Biochemist: The target is L-2-amino-thiazoline-4-carboxylic acid hydrolase from Candidatus Thorarchaeota, and the site is a helical surface with a hydrophobic patch bordered by charged residues.

The target sequence is: MTENQHYPLEEWLESFYQSEKRHLMEKATILYALEKNFGVGVREIVREERAKSVHSQWIAIAKQTAGTSIKDLIETLWAPLQQKGILRYEVIETKEEKTCLKVTSCLFARLAEELNIPSDWGYDLYCSDDEHMVRGFNQRMKFSRSKTLMEGHDCCDHCYHMT

The starting minibinder, 86 residues long, is: DSDELKKKYVRFLVMFADREVDEVLENGDFDDRDDLREALRDAMKDYIKKKKIKLSKKAQRKLVSYMVNILFDGADVEIDLDGDDD

Modelled complex:
């Protein structure tokens, strides 16, 4: 355990961080140029295209999972990210048809801050995906959130409930 | 008409940048504009074929050059999509 934590996980996470940093910087530079040349509607196009892509991806993921409960969503989406060190979350409420969690650390929010990506761009490139992941994973699952680390809050306050 | 074509190109570039450019840049180090241009041209042709997008070769060349210039020179690079008709 300690050797894996000190060598393979740190190296993998550092490599992932540098790769994601490069990808975000390049993507943002292209999107800034598009916005400068073609106007504010570029962000709406980004949101629309990501919504379609992410929703379709998570429909496919749902077909490959054993179930599509809130627990299954957390085990499919959030638990692996925490295990890899990409983010940290705490489950703060669990009821039969409702679970709330609190994201207290997020590599993507940190990257956006380091690269001086405006928070609304960072939200559109990362955080906005979450509702489309949920909707694709289970149509009866509702997602709500009022705070994000990307926007400068102290956490992301995710709640999921079944309808 | 001209606004619809502009929106088509912008949507194409957003999708291409989001889905394809990372893979191109991951597979090579591009210190030379001509090497990057060729790699992006090939990736754009493959993407257009895969997605059944209709985009003229003149437009492809223009959009590839635009992306090369952005990646080398930064976000202040300009393009005029309507000004290249001969």
């Amino acid at each position: 355990m300690t050797e894996n934590q000190h060598y393979p996980l740190e190296e993998w996470l550092e490599s992932f961080y540098q790769s994601e940093k490069r990808h975000l910087m390049e993507k943002a530079t292209i999107l800034y140029a598009l916005e400068k040349n073609f106007g504010v509607g570029v962000r709406e196009i980004v949101r629309e295209e990501r919504a379609k892509s992410v929703h379709s991806q998570w429909i496919a993921i749902a077909k490959q999972t054993a179930g599509t409960s809130i627990k299954d969503l957390i085990e499919t989406l959030w638990a692996p990210l925490q295990q890899k060190g990409i983010l940290r979350y705490e489950v703060i409420e669990t009821k039969e048809e409702k679970t709330c969690l609190k994201v207290t650390s997020c590599l993507f929010a940190r990257l956006a801050e380091e690269l001086n990506i405006p928070s609304d761009w960072g939200y559109d490139l990362y955080c906005s995906d979450d509702e489309h992941m949920v909707r694709g994973f289970n149509q009866r699952m509702k997602f709500s959130r009022s705070k994000t680390l990307m926007e400068g809050h102290d956490c992301c306050d995710h709640c999921y409930h079944m309808t | 008409d001209s606004d619809e074509l502009k929106k088509k190109y912008v949507r194409f570039l957003v999708m291409f940048a989001d889905r394809e450019v990372d893979e191109v840049l991951e597979n090579g180090d591009f210190d030379d504009r001509d090497d990057l241009r060729e790699a992006l041209r090939d990736a754009m042709k493959d993407y257009i074929k895969k997605k059944k997008i209709k985009l003229s070769k003149k437009a492809q060349r223009k959009l590839v050059s635009y992306m090369v210039n952005i990646l080398f020179d930064g976000a202040d690079v300009e393009i005029d999509l309507d000004g290249d008709d001969d």

How do they fit together?

Structural biologist: The structures and binding outcomes here are all computed predictions, with no affinity measurements behind them. Binder helices 1 and 3 cover target I30, A33, L34, F38 and I45, while the loop after helix 3 runs past target K36 and N37.

Biochemist: What does the substitution Y66F in binder helix 3 do?

Structural biologist: It is predicted to boost binding, and this design becomes the running best. The tyrosine hydrogen-bonds to target N37 and the backbone of A33, and rests against L34. Phenylalanine gives up the hydrogen bonds but still touches these residues, suggesting that the hydroxyl does not repay the cost of removing it from water.

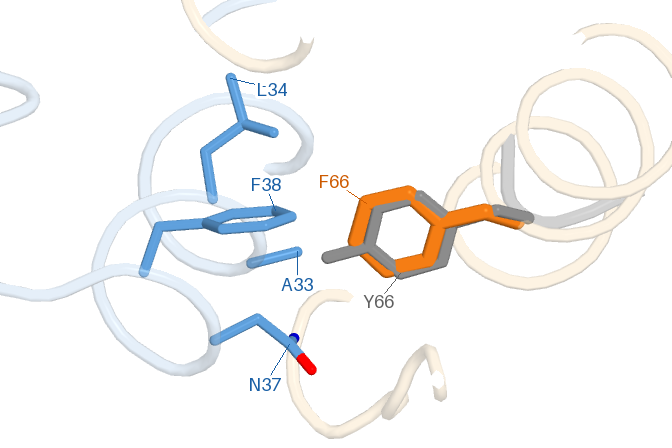
Y66F is shown with the old side chain in gray, the new one in orange, and target A33, L34, N37 and F38 in blue. Throughout, dashed lines are the polar contacts of just the one model drawn; the text counts only contacts that most of the models share.

Biochemist: And R11Y, in helix 1?

Structural biologist: That design is predicted to bind far worse, so R11 stays. Arginine lies along target I45 and E49 and forms salt bridges with E48 and E49. Tyrosine contacts only E49, to which it hydrogen-bonds. The positive charge probably matters beside these glutamates, even with target K52 nearby.

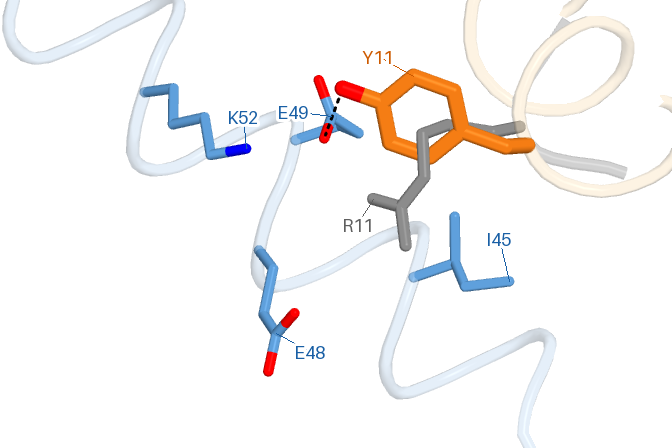
R11Y is shown with target I45, E48, E49 and K52.

Biochemist: How does A75Q in the loop fare?

Structural biologist: It is predicted to diminish binding and is dropped. Alanine nestles against target T29, Y32 and A33, whereas glutamine finds no lasting partner. Losing that foothold is the likely cost.

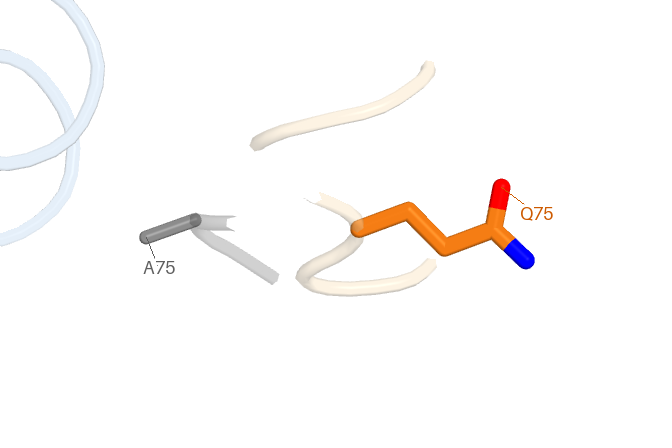
A75Q is shown with the old binder laid onto the new pose and no target residue close enough to draw.

Biochemist: What about V10A, in helix 1?

Structural biologist: This design is predicted to bind better and takes over as the running best. Valine reaches target F38, V42 and I45, while alanine meets only F38. Elsewhere, binder L13 gains contact with F38, although binder R11 loses its packing against target E49 and binder R19 its hydrogen bond to target S53. A smaller side chain may let the helix settle more comfortably around F38.

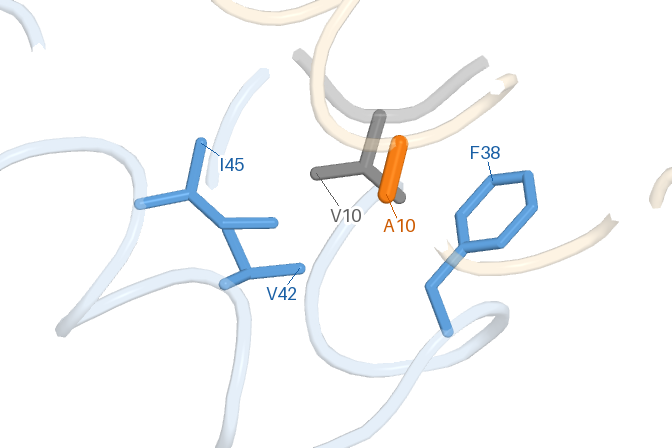
V10A appears beside target F38, V42 and I45.

Biochemist: What happens with L13Q, a turn further along?

Structural biologist: The design is predicted to bind far worse, and leucine stays. Both side chains touch target L34 and F38, but glutamine brings a polar amide to a greasy surface, which is probably unfavorable. Binder A17 also loses contact with target I30.

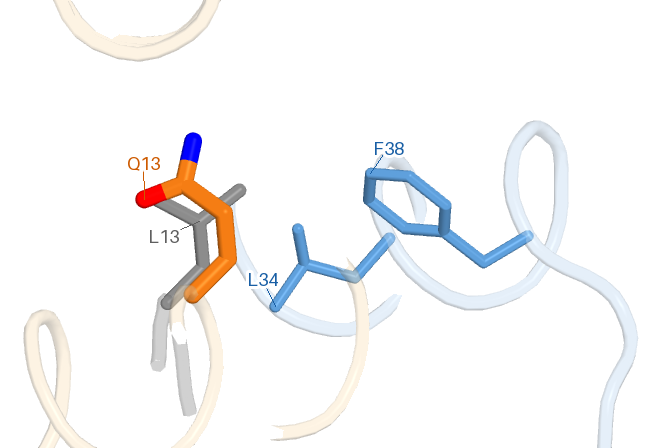
L13Q is shown with target L34 and F38.

Biochemist: And A10M?

Structural biologist: It is predicted to diminish binding, so alanine remains. Methionine keeps target F38 and regains V42 and I45, and binder D18 gains packing against target R50. However, binder A17 loses target I30, and binder F66 loses target A33 and F38. Together with valine, this suggests that bulk at position 10 compromises the fit elsewhere.

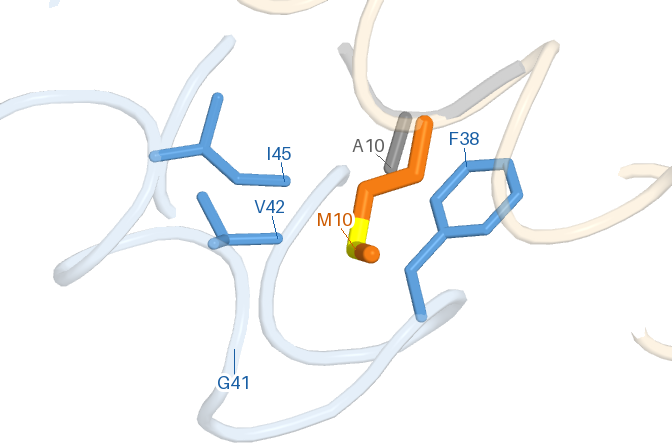
A10M appears with target F38, G41, V42 and I45.

Biochemist: What does E26K do, further along the binder's helix 1?

Structural biologist: Predicted binding is about the same, and the substitution is not kept. Glutamate forms a salt bridge with target R22 and a hydrogen bond with H23, while lysine makes no stable contact. The contacts do not explain why that loss costs so little.

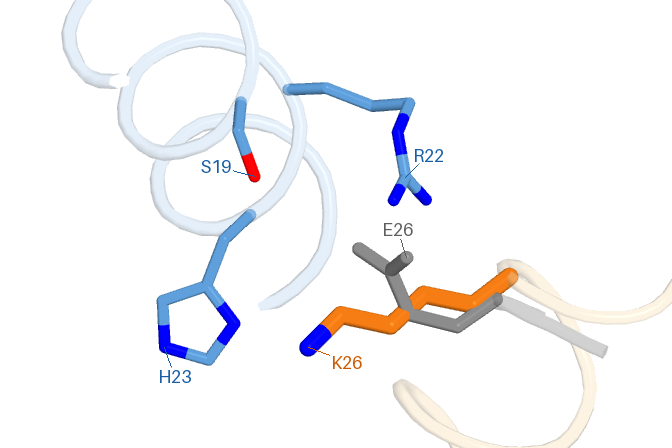
Binder E26K is shown with target S19, R22 and H23.

Biochemist: How about D22L and E26D together, in that same helix?

Structural biologist: The pair is predicted to boost binding, and both enter the running best. Binder D22 sits near the like charge of target E26, whereas leucine leans against that residue and target H23. Binder D26 preserves the salt bridge to target R22 and the hydrogen bond to H23, and adds packing against H23. Relief of repulsion is plausible, but neither substitution appears alone, so neither can take the credit.

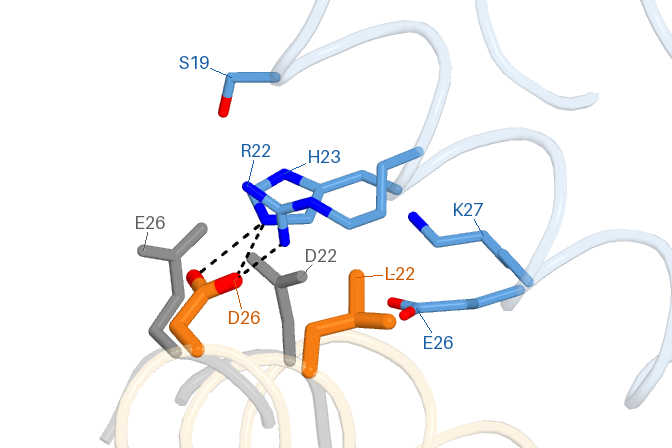
Binder D22L and E26D are shown with target S19, R22, H23, E26 and K27.

Biochemist: What about A75P in the loop?

Structural biologist: The design is predicted to bind about as well, and alanine stays. Proline occupies the same spot against target T29, Y32 and A33, so its compact ring seems to be accommodated.

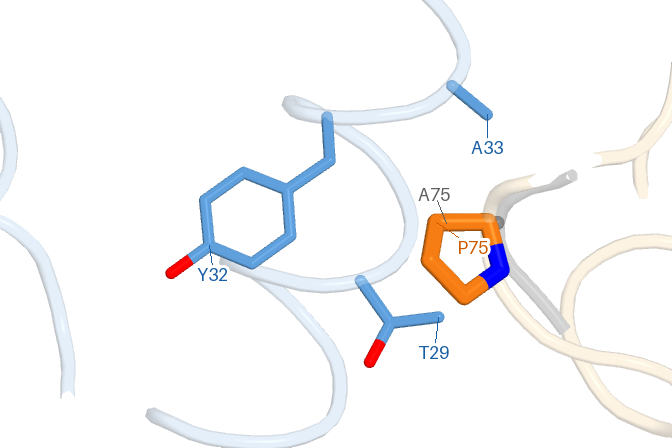
A75P appears beside target T29, Y32 and A33.

Biochemist: How does L13Q fare in the current running best?

Structural biologist: It is predicted to diminish binding here too and is discarded. Leucine touches target L34 and F38, but this time glutamine retains only L34. Both results point to a preference for a hydrophobic side chain.

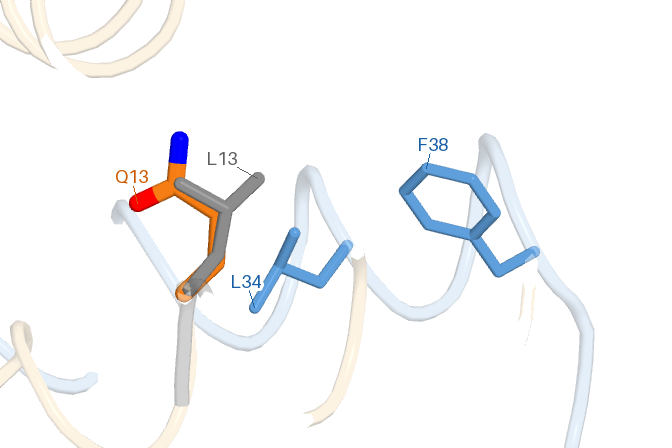
L13Q is drawn with target L34 and F38.

Biochemist: And A75E?

Structural biologist: Predicted binding is essentially unchanged, so A75 remains. Glutamate keeps target Y32 and A33, loses T29 and reaches K36 to form a salt bridge, while binder F66 loses target A33. The salt bridge may offset those losses, which could explain why glutamate is tolerated where the similarly sized glutamine is not.

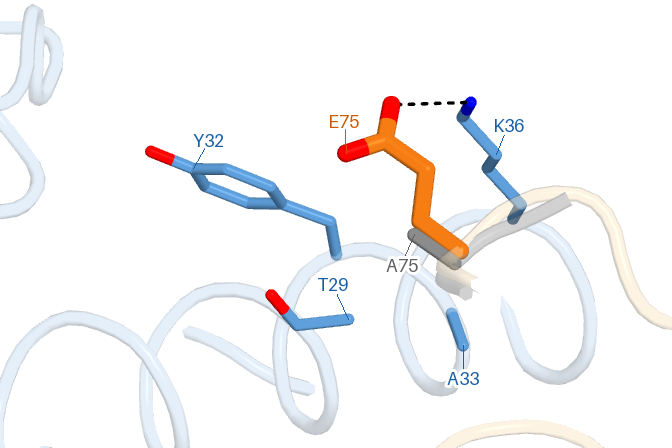
A75E is shown with target T29, Y32, A33 and K36.

Biochemist: What does I79F do, further along the loop?

Structural biologist: It is predicted to leave binding about the same and is not adopted. Either residue lies against target N37 and F38 and hydrogen-bonds to N37 through its backbone. The ring finds no new partner, while binder L81 loses target F38 and binder F66 loses target A33.

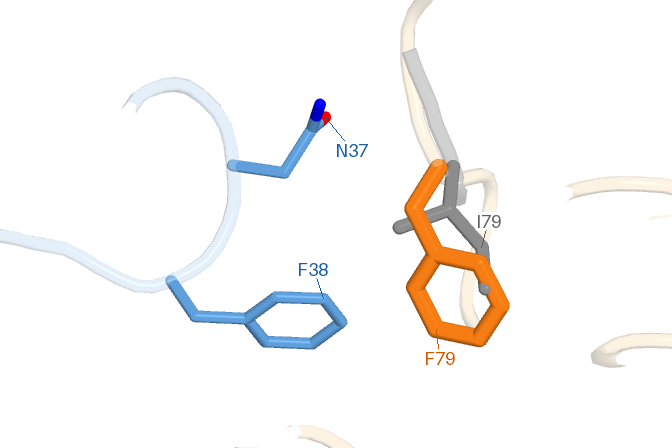
I79F appears with target N37 and F38.

Biochemist: And K7N, in helix 1?

Structural biologist: This design is predicted to bind similarly, so lysine stays. Both side chains merely graze target I45, which suggests a peripheral position.

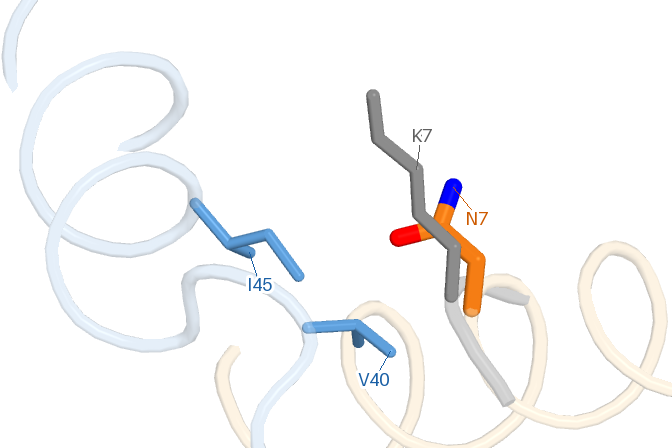
K7N is shown with target V40 and I45.

Biochemist: What happens with I70Q, in helix 3?

Structural biologist: It is predicted to diminish binding sharply, and isoleucine is retained. Isoleucine spans target T29, I30 and A33, while glutamine holds only A33. Binder V21 gains target I30, but binder F66, M67 and A75 lose target F38, I30 and T29, respectively. The hydrophobic side chain seems to seat this whole region.

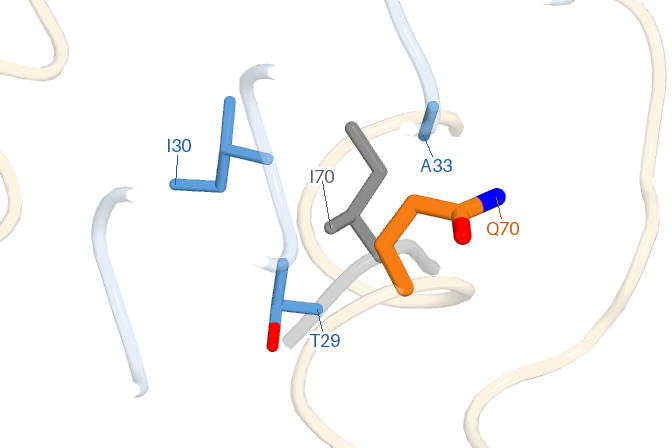
I70Q appears beside target T29, I30 and A33.

Biochemist: How about E78N, in the loop?

Structural biologist: Predicted binding hardly changes, and E78 stays. Glutamate rests against target K36 in a salt bridge, whereas asparagine only brushes K36 and N37. That bridge may be dispensable because binder D76 also pairs with K36.

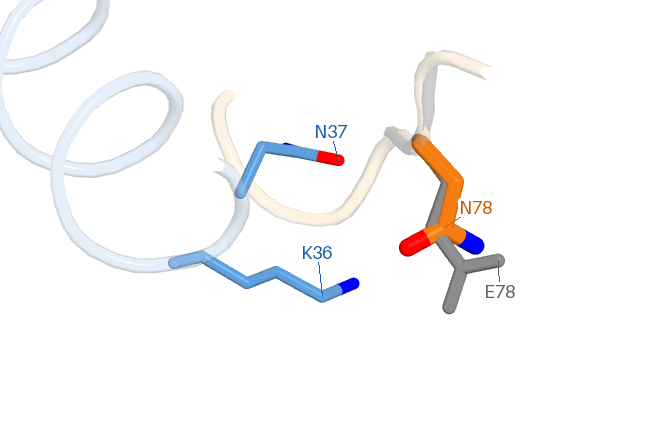
E78N is shown with target K36 and N37.

Biochemist: Which design is best overall?

Structural biologist: The one carrying V10A, D22L, E26D and Y66F. It is predicted to bind far better than the start, and its interface is modelled with confidence.

Its sequence is: DSDELKKKYARFLVMFADREVLEVLDNGDFDDRDDLREALRDAMKDYIKKKKIKLSKKAQRKLVSFMVNILFDGADVEIDLDGDDD

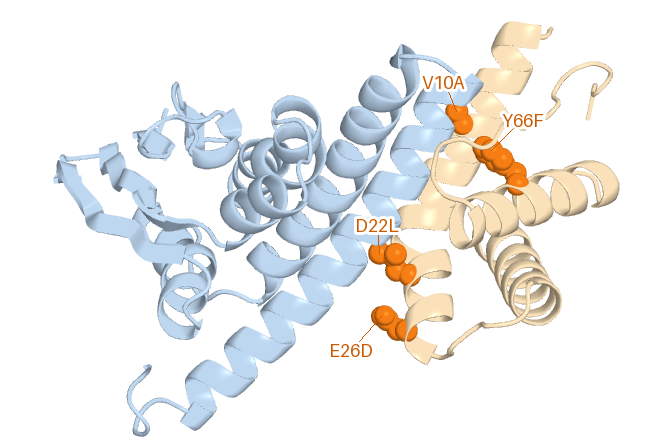
The whole final complex is shown with the target in pale blue, the binder in pale orange, and side chains that differ from the start as orange spheres.

Biochemist: So what does this target want from a binder?

Structural biologist: The predictions favor a hydrophobic center, with binder L13 against target L34 and F38, binder I70 against target T29, I30 and A33, and phenylalanine over tyrosine at binder position 66. They favor a small residue at position 10 and arginine at 11, facing target E48 and E49. Binder L22 and D26 are favored as a pair near target R22, H23 and E26.

The loop holds target N37 through backbone hydrogen bonds and is more forgiving, accepting alanine, proline or glutamate at 75, asparagine at 78 and phenylalanine at 79. The predictions argue against glutamine at binder positions 13, 70 and 75, a bulkier side chain at 10, and trading the arginine at 11 for tyrosine.